An isoleucine on a helix of the target, a hemerythrin-like domain-containing protein, lies at the heart of this site, with methionines and prolines around it. A 65-residue minibinder meets this surface mainly through its second and third helices.

Target: MTTQTVHSEALAVYQAMPKKALTEFMVEHFHEKHRTQLPDLINLARKIEDVHNDHSECPAGLAEHLQAMYQELESHMMKEEQILFPMLAGGIYPQGPIAVMEEEHDQHEQMIAQLLELTNQCNAPRGACGSWIMLYEGINEFVSDLHQHIAIENSVLFKKAEEAGKGHHGNGHCCGGCQ

Starting binder: SREERFLREARAQLDEIERAIDAGASDAEAWRLMRKFVEILRKYGMKDERDVERFNRIFERIFGR

Predicted starting complex, target first:
């Protein structure tokens, strides 16, 4: 199974959810999880950088990068939770806020790429201590969660059901020109 | 009517947001005022497309690139 194929079928479950329920799910399963994930990863990264500062593969700057990601993501999530999600739950699709959130998602993808570079794609060095391995496993989980978080928002939550603007008749297929 | 009260409240709130931004309000104050607009939409369960477009532009002024 490919990431693209699984994404499409998994997204159908979210597409069937009422928007209010989906906004609540996003906060509970992604936003609150990230708020727990990132402080723990920041603290562990500081420990690893301090203890292993002379190691050639030390992820120097990792804690600082995670701190910057957390500040950006918290600001992003607050805008969604306090402004955008309540509007979407009420059937209002404000294109300005949606566009800003989508652009911030692009920035989050760029920060993920930098995170993976700092950690050698989360490949801990041979013989790395348990804490180092735990840090990189936690970062992998966070990256996977954030990718899923962004995909659900961009592809499902931020779209009206009637946005058949995906080509001429999207899921209606064979209605190219929609006969 | 309820619709007339909605439009008055919503537009008064949009006016307040823009006045605060023009007067140099902090991002935190602008944020608080924008939340009040969303609360008005939820209180009445209504929307006006022109008001939403105005809100979109305000939001982009504060948080857009």
């Amino acid at each position: 199974m490919t990431t693209q194929t699984v994404h499409s079928e998994a997204l159908a479950v979210y597409q069937a959810m009422p928007k209010k329920a989906l906004t609540e799910f996003m906060v509970e399963h992604f936003h609150e999880k990230h708020r727990t994930q990132l402080p723990d990863l920041i603290n562990l990264a500081r420990k690893i950088e301090d203890v292993h500062n002379d190691h050639s593969e030390c992820p120097a700057g990792l804690a600082e990068h995670l701190q910057a990601m957390y500040q950006e993501l918290e600001s992003h999530m607050m805008k969604e939770e306090q402004i955008l999600f309540p509007m979407l739950a009420g059937g209002i699709y404000p294109q300005g806020p949606i566009a800003v959130m989508e652009e911030e998602h692009d920035q989050h993808e760029q920060m993920i790429a930098q995170l993976l570079e700092l950690t050698n794609q989360c490949n801990a060095p041979r013989g790395a201590c348990g804490s180092w391995i735990m840090l990189y496993e936690g970062i992998n989980e966070f990256v996977s969660d954030l990718h899923q978080h962004i995909a659900i928002e961009n592809s499902v939550l931020f779209k009206k059901a009637e946005e058949a603007g995906k080509g001429h008749h999207g899921n209606g297929h064979c209605c190219g020109g929609c006969q | 009517s309820r619709e007339e009260r909605f439009l008055r409240e919503a537009r008064a709130q949009l006016d307040e947001i823009e006045r605060a931004i023009d007067a140099g309000a902090s991002d935190a104050e602008a944020w608080r005022l924008m939340r009040k607009f969303v609360e008005i939409l939820r209180k009445y369960g209504m929307k006006d497309e022109r008001d939403v477009e105005r809100f979109n532009r305000i939001f982009e002024r504060i948080f857009g690139r």

Every structure here is predicted, and every binding outcome is inferred from those structures rather than measured. Each design is made from the template, the best binder so far, and compared with it.

## Design 1

Problem. The binder's Val52, on helix 3, rests against the target's Ile92 and Pro94. Is phenylalanine in its place a good or a bad idea for binding?

Solution. A bad idea; predicted binding drops. The binder has no reliable modelled position, perhaps because the ring is too bulky beside this target loop.

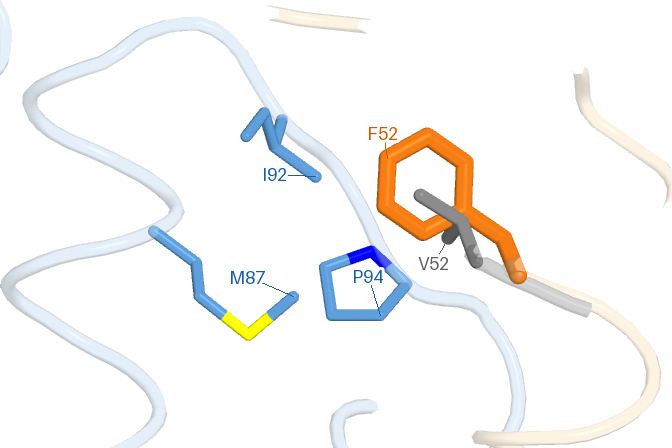
Phenylalanine (orange) in place of Val52 (gray), with the target's Met87, Ile92 and Pro94 in blue. The close-ups each come from a single predicted structure, whose polar contacts are dashed; the text follows the consensus of the predictions, so the two can differ.

## Design 2

Problem. The binder's last residue, Arg65, grazes the target's Glu103 and Gln107. With lysine in its place, would binding suffer?

Solution. Yes, predicted binding suffers greatly, and the binder's placement becomes uncertain. The charge is kept, and such faint contacts do not explain the loss.

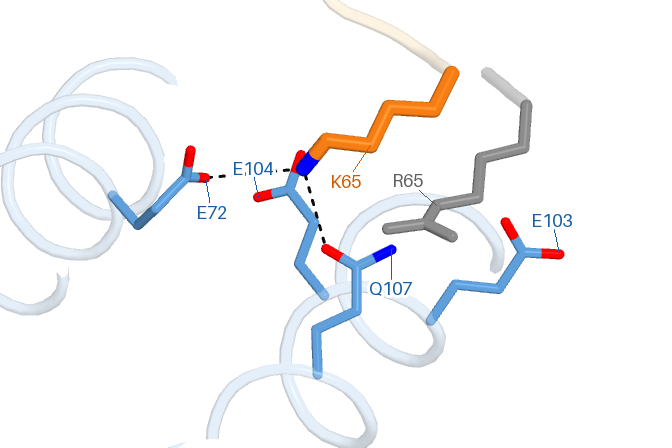
Lysine in place of Arg65, with the target's Glu103, Glu104 and Gln107.

## Design 3

Problem. The binder's Arg42, on helix 2, lies against the target's Pro86 and hydrogen-bonds to its backbone. Lys47, in a binder loop, touches the target's Ile92. Is glutamate in place of Arg42, with serine in place of Lys47, enhancing, neutral or detrimental?

Solution. Strongly enhancing, by prediction, and this design becomes the template. Glu42 only brushes Pro86, Ser47 still meets Ile92, and the binder's Arg35 gains a hydrogen bond to the target's Gln82 backbone. Shedding two long, positive side chains may let helix 2 settle better, though neither mutation can be credited alone.

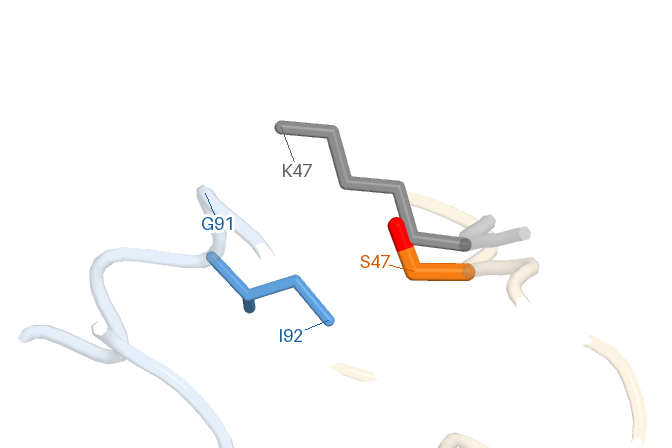
Serine in place of Lys47, with the target's Gly91 and Ile92.

## Design 4

Problem. The binder's Trp31, on helix 2, covers the target's Met78, Lys79, Gln82 and Ile83 and hydrogen-bonds to Gln82. Its Glu42 skims the target's Pro86. How does aspartate in place of Trp31, with glutamine in place of Glu42, stack up against the template?

Solution. Behind it on predicted binding. Asp31 scarcely reaches Gln82 and Ile83, Gln42 still skims Pro86, and the binder's Arg35 loses its backbone bond. The binder's Met34 and Val38 gain contact with Ile83 and Pro86 respectively. Lost nonpolar cover is a likely cause, but the mutations are not separated.

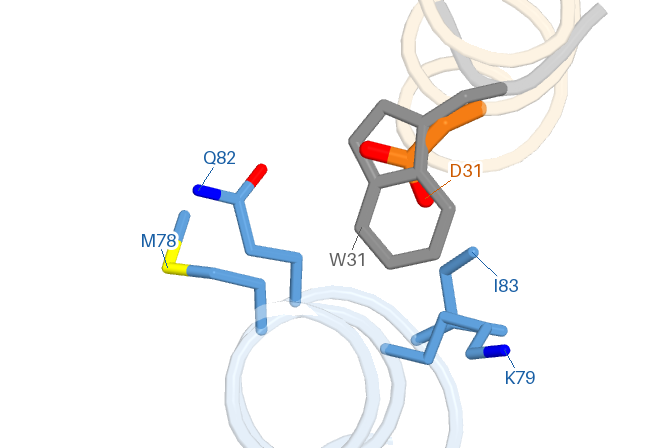
Aspartate in place of Trp31, with the target's Met78, Lys79, Gln82 and Ile83.

## Design 5

Problem. The binder's Arg35 leans on the target's Gln82 and bonds to its backbone. On helix 3, the binder's Asn56 lies along target residues Pro94 to Pro97 and bonds to the Gly96 backbone. Does methionine in place of Arg35, with isoleucine in place of Asn56, make a better or a worse binder?

Solution. A far worse one, as predicted, with no dependable bound arrangement. Neither new side chain can donate those hydrogen bonds, so either mutation could be responsible.

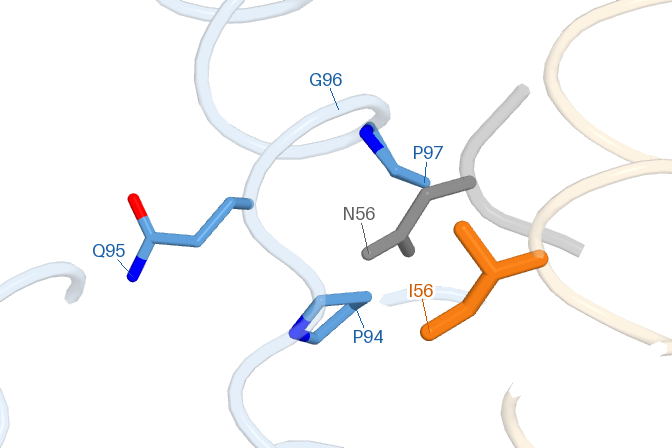
Isoleucine in place of Asn56, with the target's Pro94, Gln95, Gly96 and Pro97.

## Design 6

Problem. The binder's Glu42 makes only glancing contact with the target's Pro86. Tryptophan in its place: good idea or bad?

Solution. Bad; computed affinity falls sharply, and the binder cannot be placed with confidence. The rigid ring may crowd this edge, or the negative charge may matter.

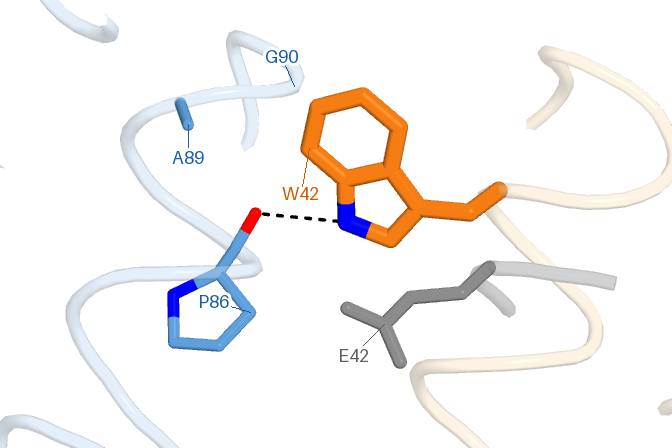
Tryptophan in place of Glu42, with the target's Pro86, Ala89 and Gly90.

## Design 7

Problem. The binder's Val38, on helix 2, sits against the target's Ile83 and Met87. Would binding suffer with isoleucine in its place?

Solution. Yes, it is predicted to suffer badly. Ile38 meets the same partners, while the binder's Trp31 loses its hydrogen bond to the target's Gln82. The spot may be too snug for an extra carbon, though the contacts alone do not explain so large a drop.

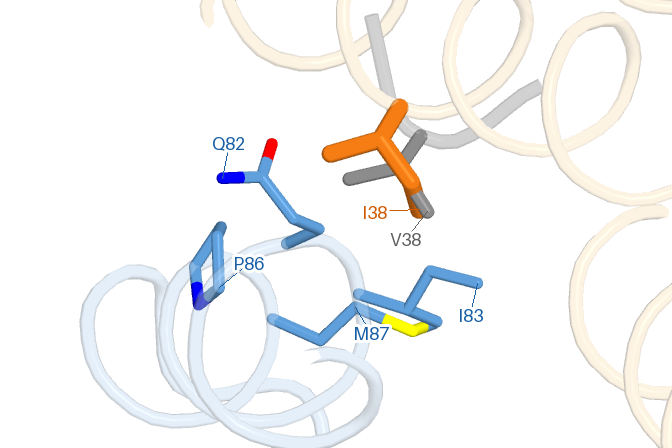
Isoleucine in place of Val38, with the target's Gln82, Ile83, Pro86 and Met87.

## Design 8

Problem. The binder's Phe59, on helix 3, nestles among the target's Lys79, Ile83, Pro97, Val100 and Met101. Is tryptophan in its place enhancing, neutral or detrimental?

Solution. Highly detrimental to predicted affinity. Trp59 loses Lys79 and Met101, and the binder's Glu60 leaves the target's Gly96, although its Val38 gains the target's Pro86. The larger ring probably cannot seat itself as phenylalanine does.

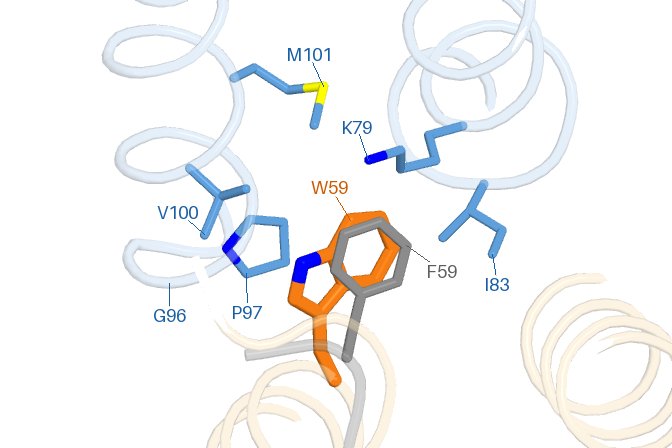
Tryptophan in place of Phe59, with the target's Lys79, Ile83, Pro97, Val100 and Met101.

## Design 9

Problem. The binder's Arg35, on helix 2, both presses against the target's Gln82 and bonds to its backbone. How does tyrosine in its place compare with the template?

Solution. It trails in modelled binding. Tyr35 stays against Gln82 but makes no hydrogen bond, which suggests that the bond is useful. A new contact between the binder's Val38 and the target's Pro86 does not compensate.

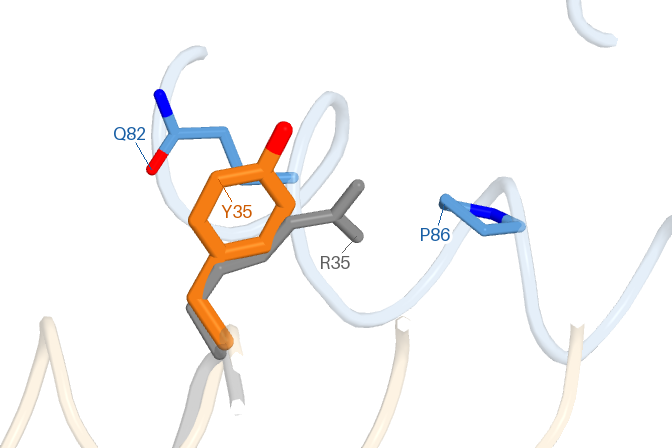
Tyrosine in place of Arg35, with the target's Gln82 and Pro86.

## Design 10

Problem. At that same contact with the target's Gln82, does asparagine in place of Arg35 make the binder better or worse?

Solution. Worse, by prediction. Asn35 keeps the backbone bond but gives up the packing. Taken with tyrosine, this suggests that arginine suits the position by supplying both a long stem to lie on Gln82 and a donor at its tip.

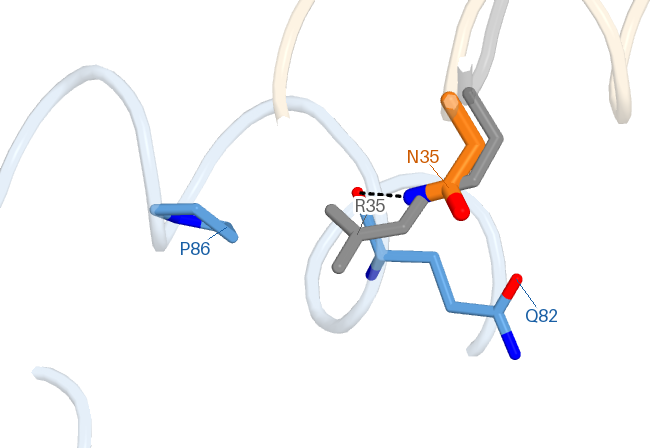
Asparagine in place of Arg35, with the target's Gln82 and Pro86.

## Design 11

Problem. The binder's Phe63, at the end of helix 3, rests on the target's Lys79. Is glycine in its place a good or a bad idea?

Solution. A bad idea; expected binding drops. Gly63 just grazes the target's Val100. The binder's Val38 gains the target's Pro86, but its Trp31 loses hold of the target's Met78 and Gln82. The ring may both cover the lysine's carbon chain and steady Trp31.

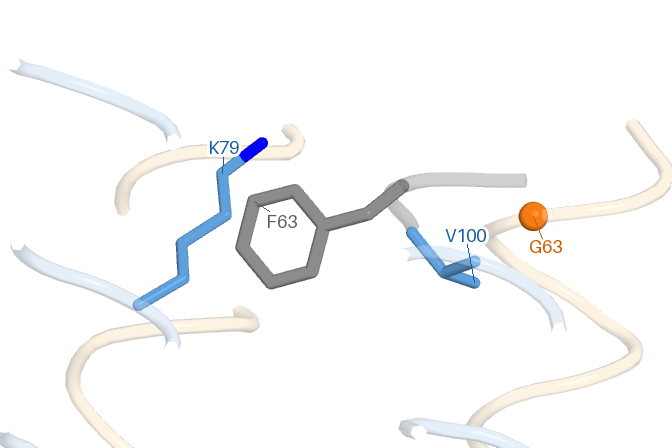
Glycine in place of Phe63, with the target's Lys79 and Val100.

## Design 12

Problem. The binder's Val52 touches Ile92 and Pro94 in the target loop. With isoleucine in its place, would binding suffer?

Solution. No, predicted binding actually improves, and Ile52 joins Glu42 and Ser47 in the template. It keeps both partners and plausibly fills the space better, without phenylalanine's bulk. The binder's Val38 gains the target's Pro86, while its Trp31 loses the bond to the target's Gln82, which therefore seems dispensable.

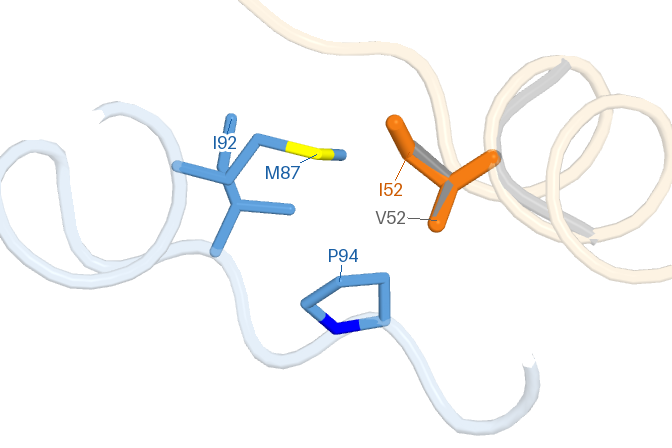
Isoleucine in place of Val52, with the target's Met87, Ile92 and Pro94.

## Design 13

Problem. The binder's Phe55, on helix 3, lies against the target's Ile83, Met87 and Pro97. Is asparagine in its place enhancing, neutral or detrimental?

Solution. Severely detrimental in the prediction, which yields no trustworthy arrangement of the pair. A small polar amide is probably a poor partner for this greasy patch.

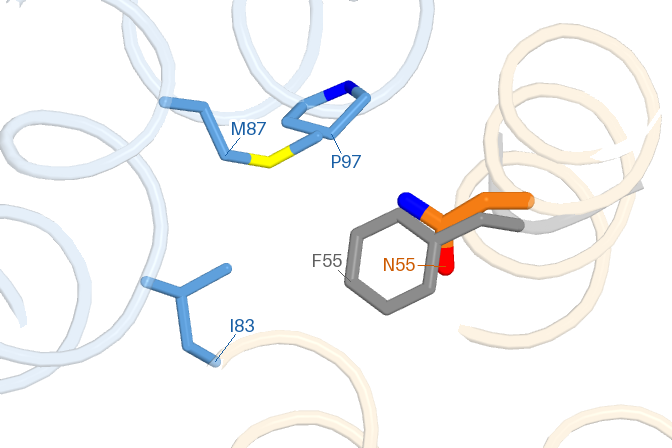
Asparagine in place of Phe55, with the target's Ile83, Met87 and Pro97.

## Design 14

Problem. Facing that same target patch, how does a binder with isoleucine in place of Phe55 stack up against the template?

Solution. Far behind it on computed binding. Ile55 only skims the target's Met87 and Pro94. The binder's Arg35 loses its backbone bond, and its Ser47 and Ile52 lose contacts with the target loop, despite gains at binder residues Trp31, Asn56 and Phe59. Being nonpolar seems insufficient without the ring's reach and shape.

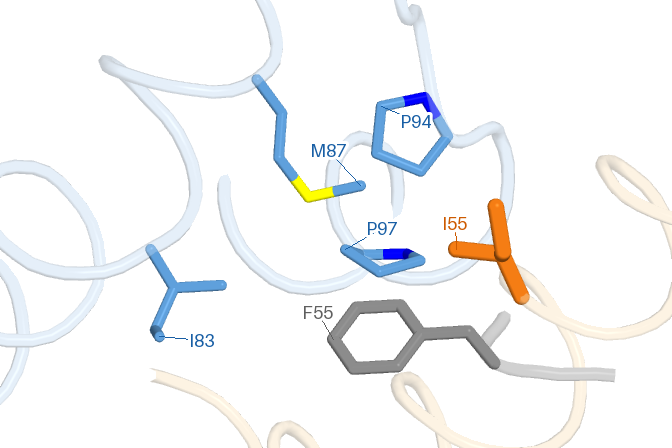
Isoleucine in place of Phe55, with the target's Ile83, Met87, Pro94 and Pro97.

## Design 15

Problem. The binder's Glu60, on helix 3, lies over the target's Gly96. Does aspartate in its place make a better or a worse binder?

Solution. A worse one, as modelled. Asp60 merely brushes the target's Val100, and the binder's Phe59 loses the target's Lys79. With charge unchanged, shorter reach or aspartate's weaker preference for helices may be responsible.

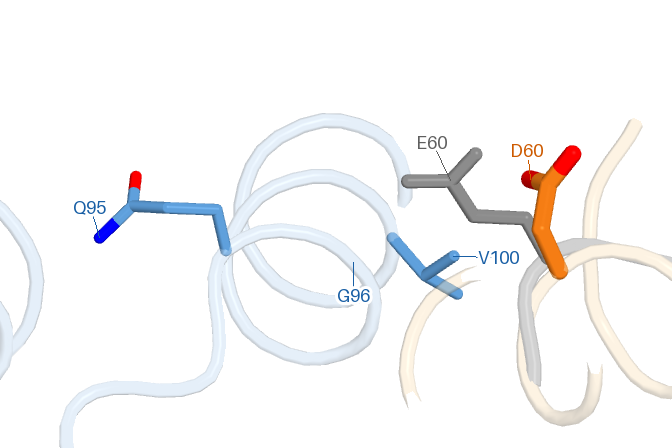
Aspartate in place of Glu60, with the target's Gln95, Gly96 and Val100.

## Design 16

Problem. The template's Trp31 covers the target's Met78, Lys79, Gln82 and Ile83. Glutamate in its place: good idea or bad?

Solution. Bad; predicted binding drops steeply. Glu31 hardly reaches Ile83, and the binder's Arg35 loses its bond to Gln82. As with aspartate, an acid seems ill suited to this largely nonpolar surface, despite the nearby lysine.

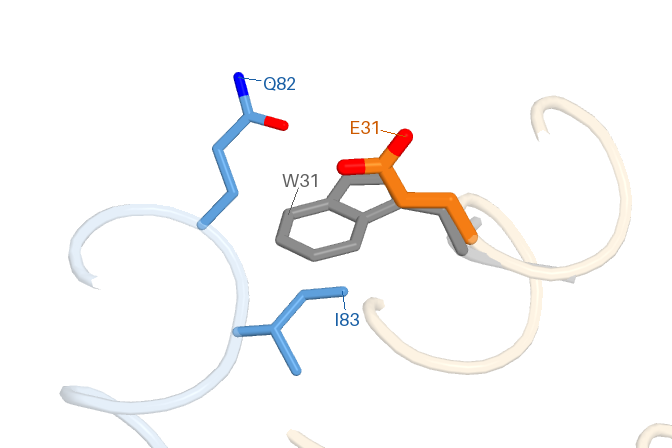
Glutamate in place of Trp31, with the old binder laid onto the new pose and the target's Gln82 and Ile83 drawn.

## Design 17

Problem. Over that same target surface, would binding suffer with leucine in place of the binder's Trp31?

Solution. No, it is predicted to improve greatly, and this design becomes the template. Leu31 keeps the target's Met78, Lys79 and Ile83 but releases Gln82, and the binder's Val38 leaves the target's Pro86. Leucine probably supplies the nonpolar cover that the acids lack while fitting more easily than tryptophan.

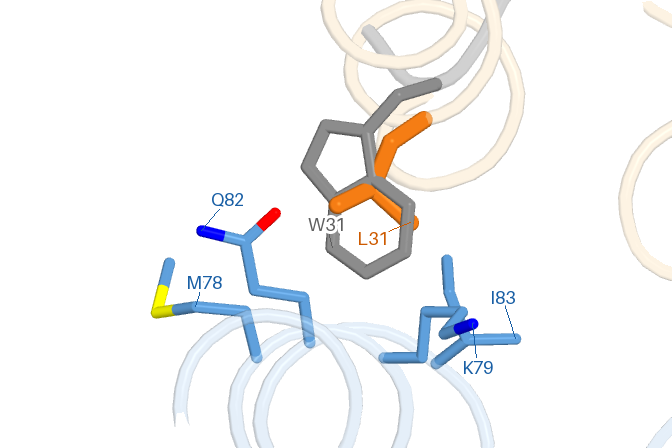
Leucine in place of Trp31, with the target's Met78, Lys79, Gln82 and Ile83.

## Design 18

Problem. The binder's Ser47 touches the target's Ile92, and Gly64, in its tail, grazes the target's Val100. Is aspartate in place of Ser47, with methionine in place of Gly64, enhancing, neutral or detrimental?

Solution. About neutral for predicted affinity, so neither mutation is kept. Asp47 still meets Ile92, Met64 reaches the target's Ala99, Val100 and Glu103, and the binder's Phe63 gains Val100. Extra contact at the rim may add little, or the mutations may offset each other.

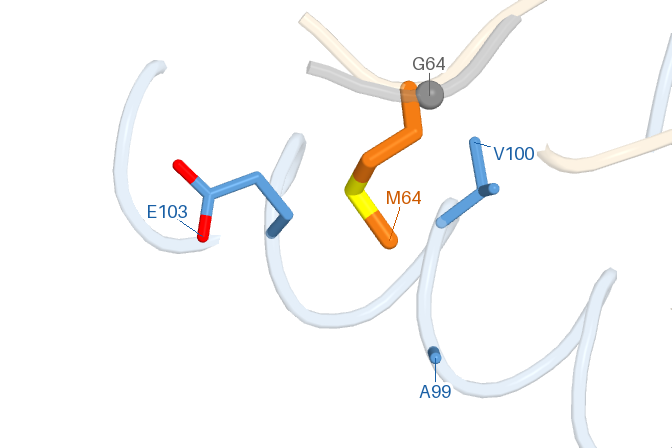
Methionine in place of Gly64, with the target's Ala99, Val100 and Glu103.

## What the target wants

Design 17 is the best overall, carrying Leu31, Glu42, Ser47 and Ile52. Its predicted binding is far better than the starting binder's, and its interface is modelled with confidence.

Final binder: SREERFLREARAQLDEIERAIDAGASDAEALRLMRKFVEILEKYGMSDERDIERFNRIFERIFGR

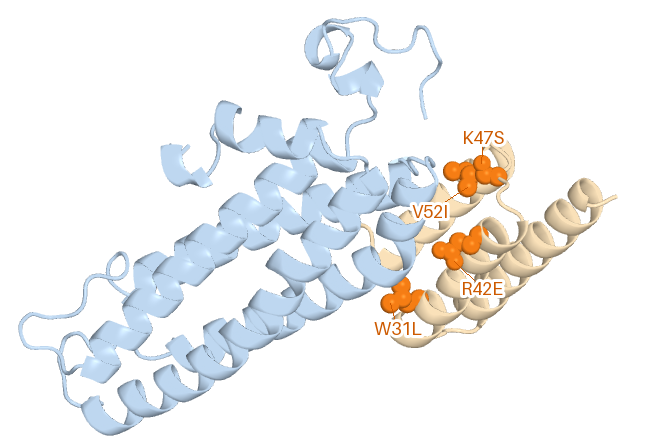
The final complex, with the target pale blue, the binder pale orange and side chains that differ from the start as orange spheres.

The predictions favor a closely fitted nonpolar face around the target's Ile83. On the binder, that means leucine at 31, valine at 38 and phenylalanine at 55 and 59, flanked by Ile52 against the target's Ile92 and Pro94, and Phe63 against the target's Lys79.

Around this core, they favor the binder's Arg35 bonding to the target's Gln82 backbone and its Glu60 reaching the target's Gly96. The binder's Asn56 bonds to that glycine's backbone, though it is never tested alone. Its Glu42 and Ser47 are favored as a pair, and its Arg65 for reasons the contacts leave unclear.

On the binder, the predictions argue against acids at 31, smaller side chains at 55, 60 and 63, extra bulk at 38 and 59, and large rings at 42 and 52. Fit appears to matter more than added contact.